# Swapping side chains on a minibinder for GTP cyclohydrolase I

The target is GTP cyclohydrolase I from a marine metagenome.

Target sequence: MIIEKNISIRSHCEHHMAPIIGFAHVAYIPSKKVVGLSKLARVVEAFSKRLQTQERLTMQIAKTIMDVLQPRGVAVTIDAIHHCMTNRGIKKERATTITNYFLGAFKEDLSFQNRYLRYINKD

Starting minibinder: QWSAEVADALFDLAMVLPLEHVTERIQEVRRRGMSARRIRELVRRLREAKAKGEDPDEAFDRFMRQ

Predicted structure:
Amino acid sequence: MIIEKNISIRSHCEHHMAPIIGFAHVAYIPSKKVVGLSKLARVVEAFSKRLQTQERLTMQIAKTIMDVLQPRGVAVTIDAIHHCMTNRGIKKERATTITNYFLGAFKEDLSFQNRYLRYINKD
Amino acid sequence: QWSAEVADALFDLAMVLPLEHVTERIQEVRRRGMSARRIRELVRRLREAKAKGEDPDEAFDRFMRQ
């Protein structure tokens, strides 16, 4: 599997326009095609700049990789802080929201998920 | 058939499409078997449309009618 971790993201919640700031981790299991790591990071960054939910962002990245590369599987994780800009102070490092989206081999086989999760949590 | 150049061009296209339409539009372009050159031309036209304040969905549809 090919893994790119710690891709910086900055997005906004579509409901409150509050910043969503954190990191994305992306993996795929190639079949015939690979893509340069810088291109993949730019795709993630471009998608993150749109107004959306974290769940939709996670899903859209995974589906786009699946459609373009047709890999055996895709895994995407976003780990981000949601800031509320109305009536409240911003707490940058108190809690994060983690969303995962798995397609193909990562969805069907827990051994691929476990290897992926081990890699993205590695120091 | 997919080549590395076609895949790269499709990622460029994904980055300029409205997020709610990315999956649908990428699948349409794949289904037509568009070359990397033609996909990059589409990307250029969508970037131009955005710079002019034009609706990217209309620009996409107009290009695909050619």

All structures and binding effects here are computed predictions, not laboratory measurements.

## Trp2 to Leu

What happens when Trp2, in the binder's opening loop, becomes Leu?

Result: The swap is predicted to be neutral, so the starting design remains the parent sequence, the one on which mutants are built. Trp2 rests against target Lys33 and Gln70 and hydrogen-bonds to the latter. Leu2 trades these contacts for a backbone hydrogen bond to target Lys33, suggesting that the large ring is dispensable.

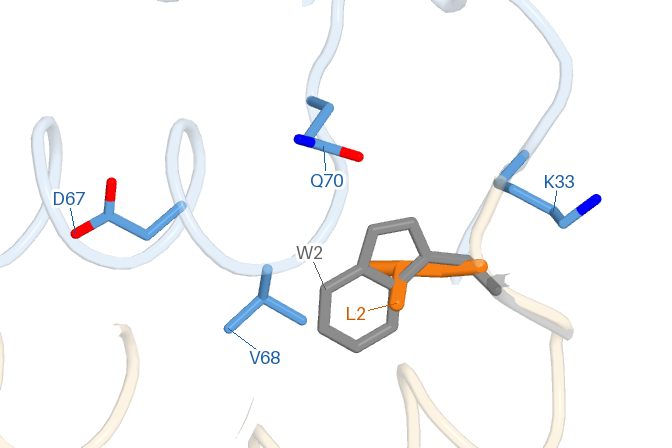
Trp2 to Leu, with the old side chain in gray, the new one in orange, and target Lys33, Asp67, Val68 and Gln70 in blue. Dashes in these pictures mark polar contacts in a single prediction; only those that persist from model to model count as bonds in the text.

## Ala7 to Val, Ala14 to Gln, Val16 to Ser, Ile26 to Glu

How does the binder respond to these swaps across its first two helices?

Result: The mutant is predicted to diminish binding sharply and is set aside. In the parent sequence, Ala14 sits against target Phe47, while Ala7, Val16 and Ile26 only graze the target. The mutant cannot be placed reliably, so its contacts are unknown. Glu26 might be repelled by target Asp67, or Gln14 might crowd target Phe47, but neither swap is tested alone.

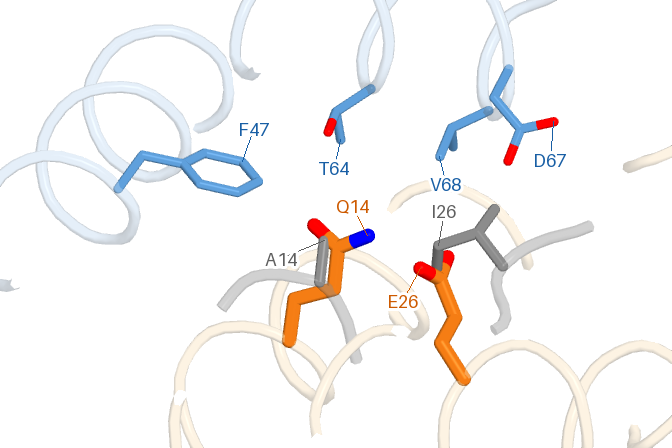
Ala14 to Gln and Ile26 to Glu, with target Phe47, Thr64, Asp67 and Val68.

## Trp2 to Phe, Phe11 to Asn, Leu17 to Met, Arg30 to Ile

What comes of changing two loop residues and two helix residues together?

Result: This combination is predicted to be strongly deleterious and is dropped. No dependable bound structure emerges. The binder's Phe11 normally nestles among target Val35, Val43, Ile65, Val68 and Leu69, a hydrophobic patch that small, polar Asn would probably fill poorly. Ile30 also lacks the hydrogen-bonding side chain of Arg, so the cause may be shared.

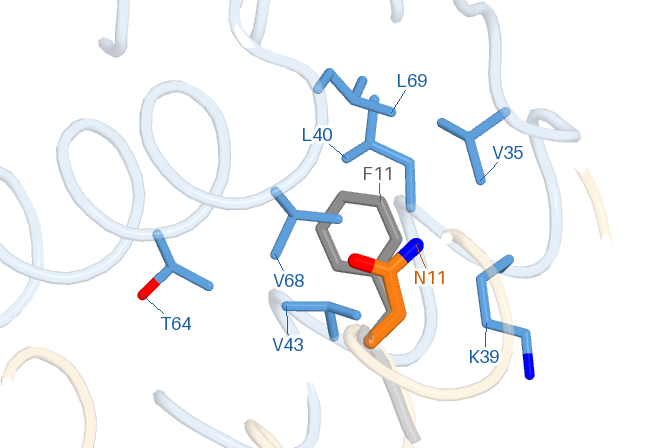
Phe11 to Asn, overlaid on the parent's pose, among target Val35, Lys39, Val43, Val68 and Leu69.

## Ala7 to Arg, Phe11 to Lys, Pro18 to Ser, Leu19 to Val

What if the binder's first helix takes on positive charges and the following loop changes too?

Result: Binding is predicted to diminish greatly, and the parent sequence stays. The mutant has no trustworthy docked arrangement. Lys11 would bring a charge into the hydrophobic patch, close to the like charge of target Lys39. Val19 may also be too short to reach target Phe47 and Gln60 as Leu19 does.

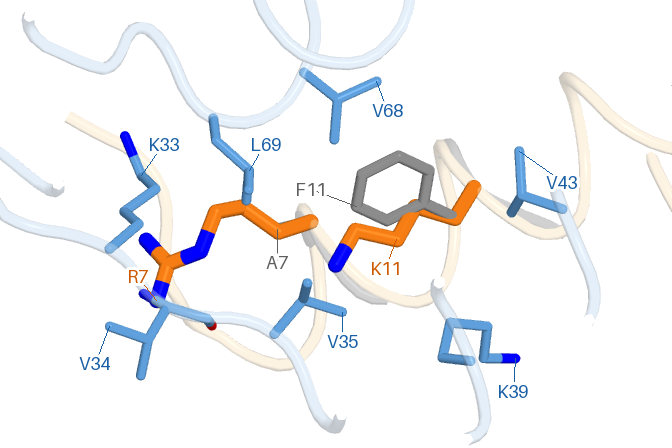
Phe11 to Lys and Ala7 to Arg, overlaid on the parent's pose, near target Lys33, Val35, Lys39, Val43 and Val68.

## Phe11 to Glu, Leu19 to Glu

How do negative charges fare at binder positions 11 and 19?

Result: The pair is predicted to be highly deleterious and is not kept. Both original side chains make broad packing contacts, and without them the binder's placement is uncertain. Although Glu11 could in principle pair with target Lys39, the cost of stripping water from carboxylates probably outweighs any such attraction.

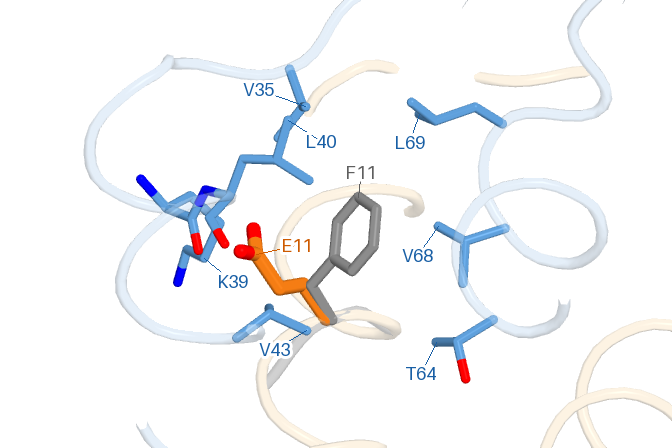
Phe11 to Glu, overlaid on the parent's pose, with target Val35, Lys39, Val43, Val68 and Leu69.

## Asp12 to Glu, Leu17 to Thr, Pro18 to Arg, Arg30 to Met

What do these swaps around the binder's polar contacts do?

Result: Together they are predicted to diminish binding, so none is carried forward. Glu12 keeps the salt bridge to target Lys39 and adds one to target Arg42, while binder Ile26 gains packing against target Val68. However, Thr17 loses the backbone hydrogen bond to target Arg50, and Arg18 finds no lasting partner. Met30 still touches target Gln70, but neither it nor binder Gln27 now hydrogen-bonds to target Asp67. These losses plausibly outweigh the gains.

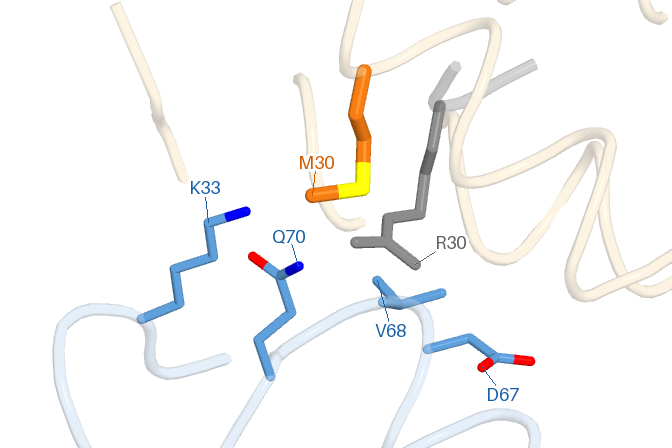
Arg30 to Met beside target Lys33, Asp67, Val68 and Gln70.

## Met15 to Trp

What does Trp do in place of Met15 on the binder's first helix?

Result: This swap alone is predicted to diminish binding severely, and Met15 stays. Met15 lies against target Arg42, Val43 and Ala46, with its backbone hydrogen-bonded to target Arg50. With Trp, no convincing complex is found. The likely reason is shape: a slim, flexible chain can follow the target helix where a rigid double ring cannot.

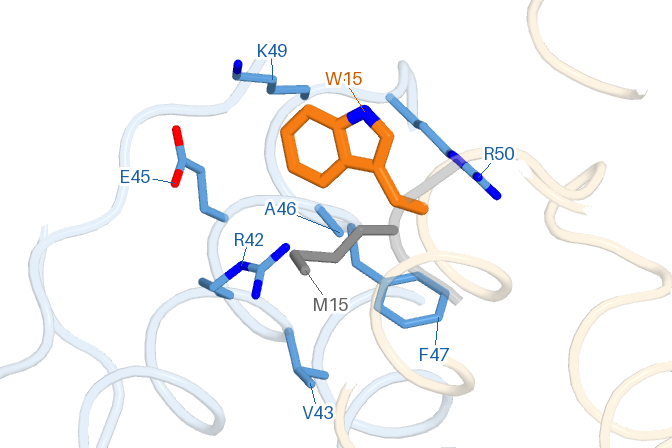
Met15 to Trp, with target Arg42, Val43, Ala46, Phe47 and Arg50.

## Val22 to Ile

Does an extra carbon at position 22, in the binder's second helix, matter?

Result: The swap is predicted to boost binding, and this mutant becomes the parent sequence. Like Val, Ile22 leans on target Phe47, and it may fill the space by that ring more snugly. Nearby contacts shift as well. Binder Thr23 takes over from Gln27 in touching and hydrogen-bonding to target Asp67, and binder Ala14 loses its contact with target Phe47.

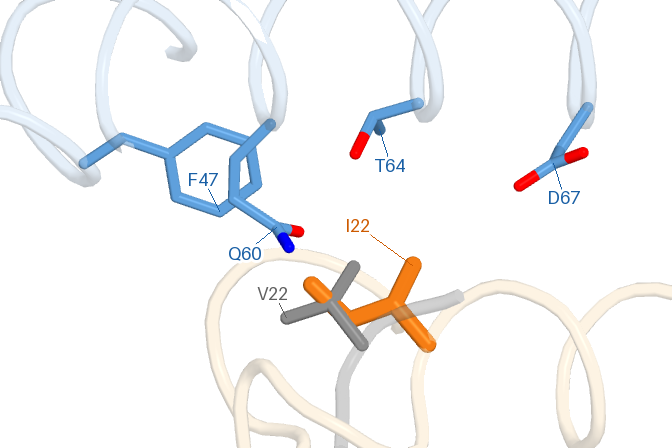
Val22 to Ile, with target Phe47, Gln60, Thr64 and Asp67.

## Ala7 to Leu, Met15 to Tyr

How does the new parent sequence take two larger side chains on its first helix?

Result: The prediction is strongly deleterious, and both swaps are discarded. Before the change, Ala7 skims target Val68 and Leu69, and Met15 fits against target Val43 and Ala46. Afterward, the bound position is unresolved. Tyr15 is a reasonable suspect given the outcome with Trp, although Leu7 may contribute.

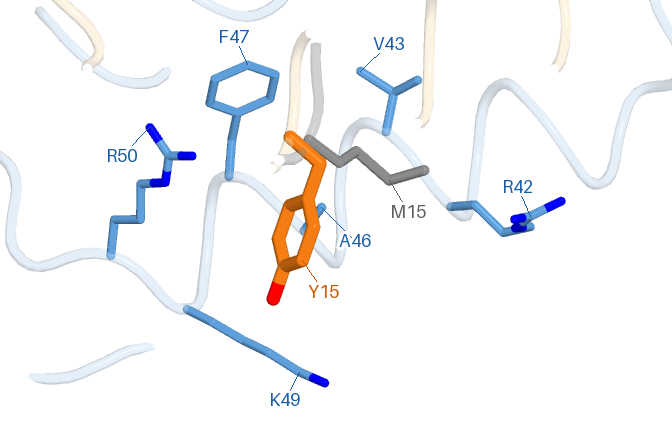
Met15 to Tyr, with target Arg42, Val43, Ala46 and Arg50.

## Arg30 to Ile

What happens when Arg30, on the binder's second helix, becomes Ile with no other change?

Result: The mutant is predicted to be deleterious, so Arg30 is retained. Arg lies along target Gln70 and hydrogen-bonds to it, whereas Ile only brushes target Asp67 and Gln70. This site appears to suit a long side chain with a hydrogen-bond donor at its tip.

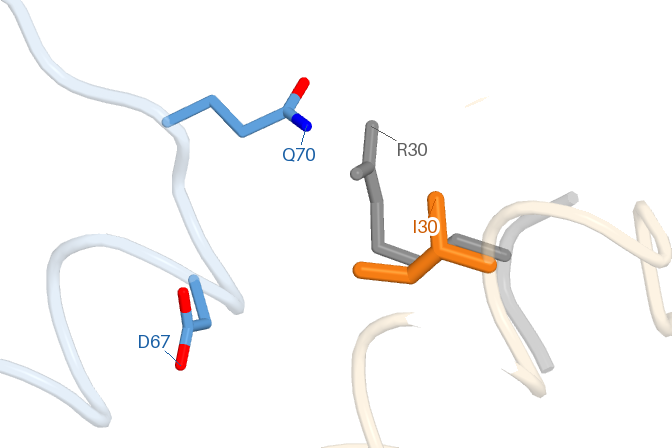
Arg30 to Ile next to target Asp67 and Gln70.

## Leu19 to Met, Gln27 to His

What follows from pairing a loop swap with one on the binder's second helix?

Result: The two are predicted to boost binding, and both enter the parent sequence. Leu19 contacts target Phe47, Arg50 and Gln60, while Met19 settles against target Gln52 and Gln60. His27, like Gln before it, hardly reaches target Asp67, but neighboring binder Ile26 gains contact with target Val68. Flexible Met may let the helix seat better, though the credit cannot be assigned to either swap.

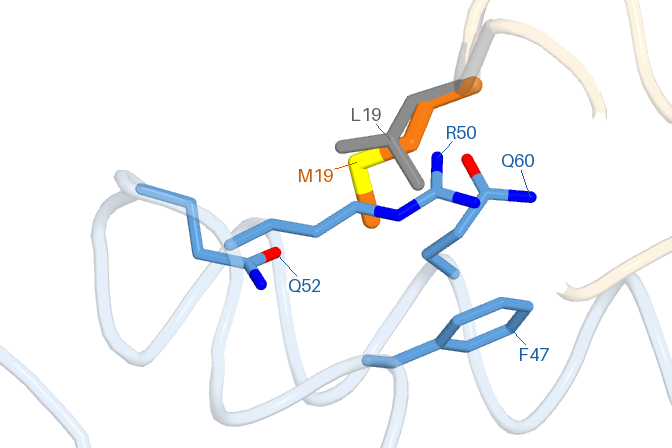
Leu19 to Met among target Phe47, Arg50, Gln52 and Gln60.

## Trp2 to Pro, Ala7 to Ile, Arg47 to Glu, Phe60 to Tyr

What if swaps near the binder's N-terminus accompany swaps in its third and fourth helices?

Result: This set is predicted to be beneficial and gives the next parent sequence. Pro2 gives up Trp's packing and backbone hydrogen bond, keeping only a faint touch on target Lys33. Ile7 now presses against target Lys33 and Leu69, perhaps covering for the missing ring. Binder Arg30 gains a hydrogen bond to the backbone of target Val68, while binder Phe11 loses contact with target Thr64 and Leu69. Binder positions 47 and 60 have no stable target contact before or after, but indirect effects cannot be excluded.

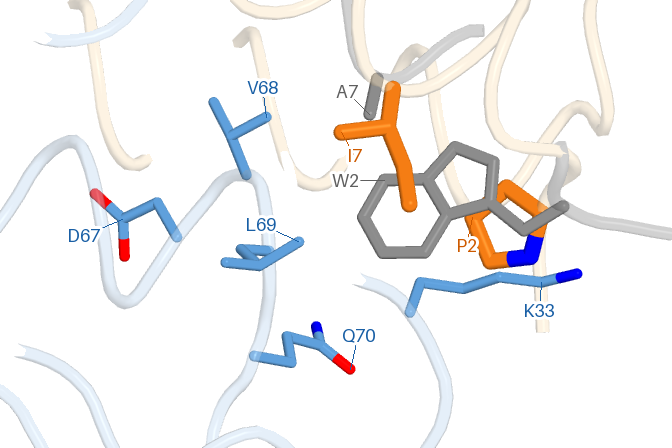
Trp2 to Pro and Ala7 to Ile, with target Lys33, Val68, Leu69 and Gln70.

## Ile7 to Tyr

How does an aromatic ring compare with Ile at binder position 7?

Result: Tyr is predicted to diminish binding substantially, so Ile7 stays. Tyr7 keeps the contacts with target Lys33 and Leu69 and adds target Val68, and binder Phe11 regains target Leu69. These contacts do not explain the decline, a reminder that touching more of the target need not mean fitting it better.

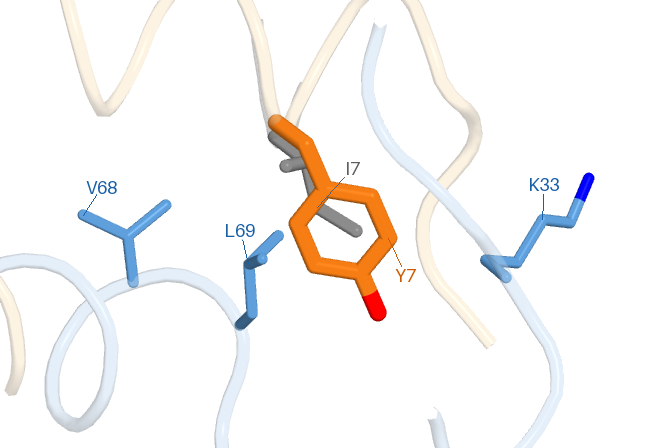
Ile7 to Tyr beside target Lys33, Val68 and Leu69.

## Pro2 to Asp, Arg30 to Lys

What is the effect of an acid at binder position 2 and a different base at position 30?

Result: The mutant is predicted to be neutral, leaving the parent sequence unchanged. Asp2 loses Pro's light touch on target Lys33. Lys30 lets go of target Gln70 but hydrogen-bonds to the backbones of target Asp67 and Val68, and binder Ile7 and Phe11 pick up some packing. Another long, positively charged donor seems able to stand in for Arg.

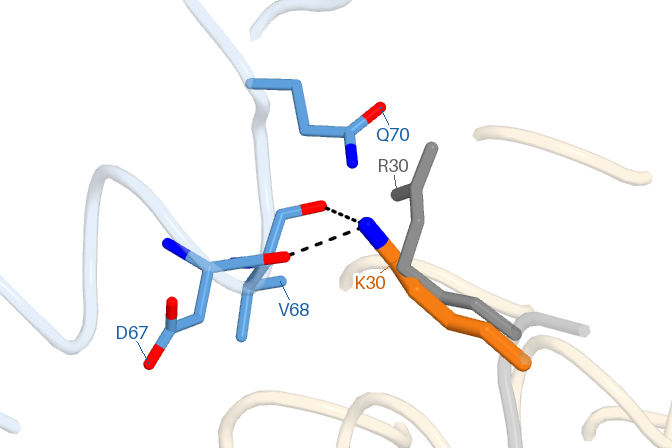
Arg30 to Lys, with target Asp67, Val68 and Gln70.

## Thr23 to Ser, Arg62 to Ala

Does trimming these two binder side chains change anything?

Result: The predicted effect is neutral, and the swaps are not adopted. Ser23 preserves the hydrogen bond to target Asp67 while losing Thr's packing there, which suggests the methyl group adds little. Binder position 62 makes no persistent target contact as either Arg or Ala.

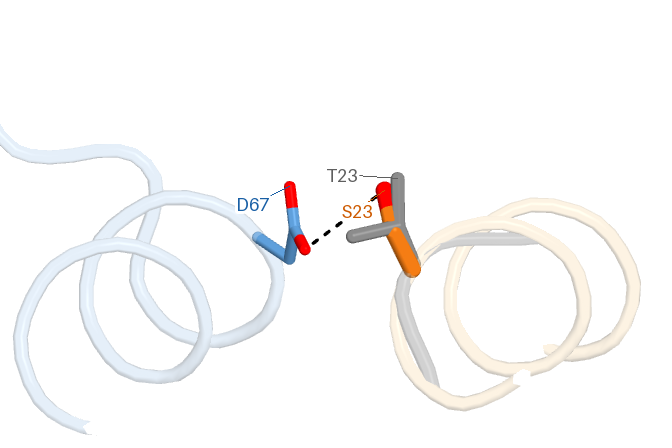
Thr23 to Ser next to target Asp67.

## Gln1 to Met, Leu17 to Phe

How do these swaps in two of the binder's loops play out?

Result: They are predicted to be markedly deleterious, and the parent sequence stands. Met1 keeps Gln's contact with target Lys32 and adds target Lys33, while Phe17 retains the backbone hydrogen bond to target Arg50. Nothing in these contacts accounts for the drop, and either swap could be responsible.

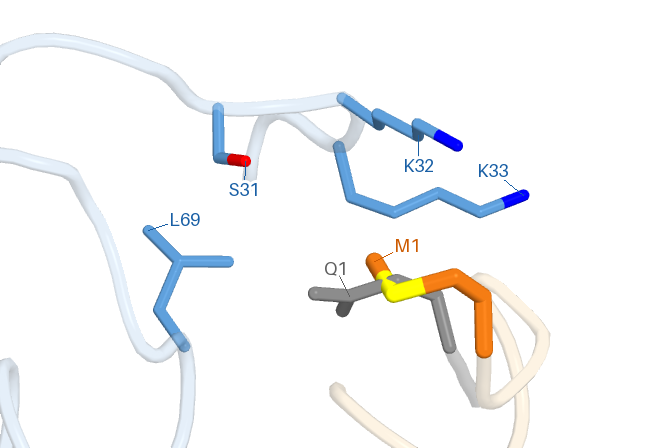
Gln1 to Met near target Ser31, Lys32, Lys33 and Leu69.

## The design with Pro2, Ile7, Met19, Ile22, His27, Glu47 and Tyr60

The best design overall carries Trp2 to Pro, Ala7 to Ile, Leu19 to Met, Val22 to Ile, Gln27 to His, Arg47 to Glu and Phe60 to Tyr. It is predicted to bind far better than the starting minibinder, and its interface is modelled with confidence.

Final sequence: QPSAEVIDALFDLAMVLPMEHITERIHEVRRRGMSARRIRELVRRLEEAKAKGEDPDEAYDRFMRQ

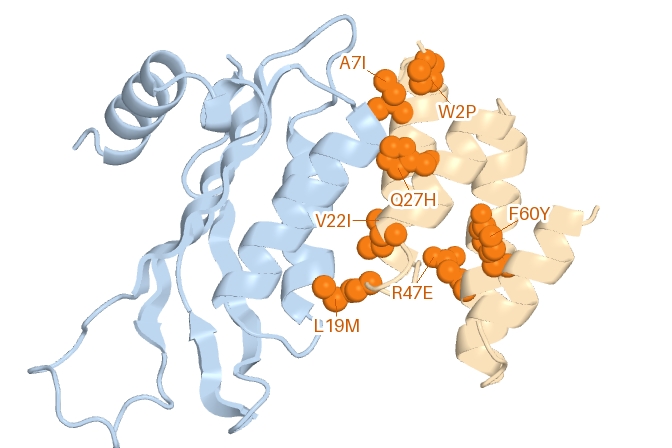
The whole final complex, with the target in pale blue, the binder in pale orange and side chains that differ from the start as orange spheres.

## What this target wants from a binder

The predictions favor a hydrophobic center with carefully sized side chains. Binder Phe11 covers the patch around target Val35, Val43, Ile65 and Val68, supported by aliphatic Ile7, Leu10 and Ile26. Flexible Met15 suits the surface at target Val43 and Ala46, Ile22 is preferred over Val against target Phe47, and Met19 reaches target Arg50 and Gln60.

Around that center, they favor polar partners. Binder Asp8 and Asp12 form salt bridges with target Lys39, the binder backbone at positions 15 and 17 holds target Arg50, and binder Thr23 and His27 hydrogen-bond to target Asp67 in the final model. Ser appears adequate at position 23, and position 30 does best with a long donor, Arg or Lys. Position 2 tolerates varied side chains.

The clearest things to avoid, each tested alone, are Trp at binder position 15, Tyr at 7 and Ile at 30. The predictions also disfavor every mutant that makes position 11 polar or charged, or that replaces Leu17, although those swaps always come with others.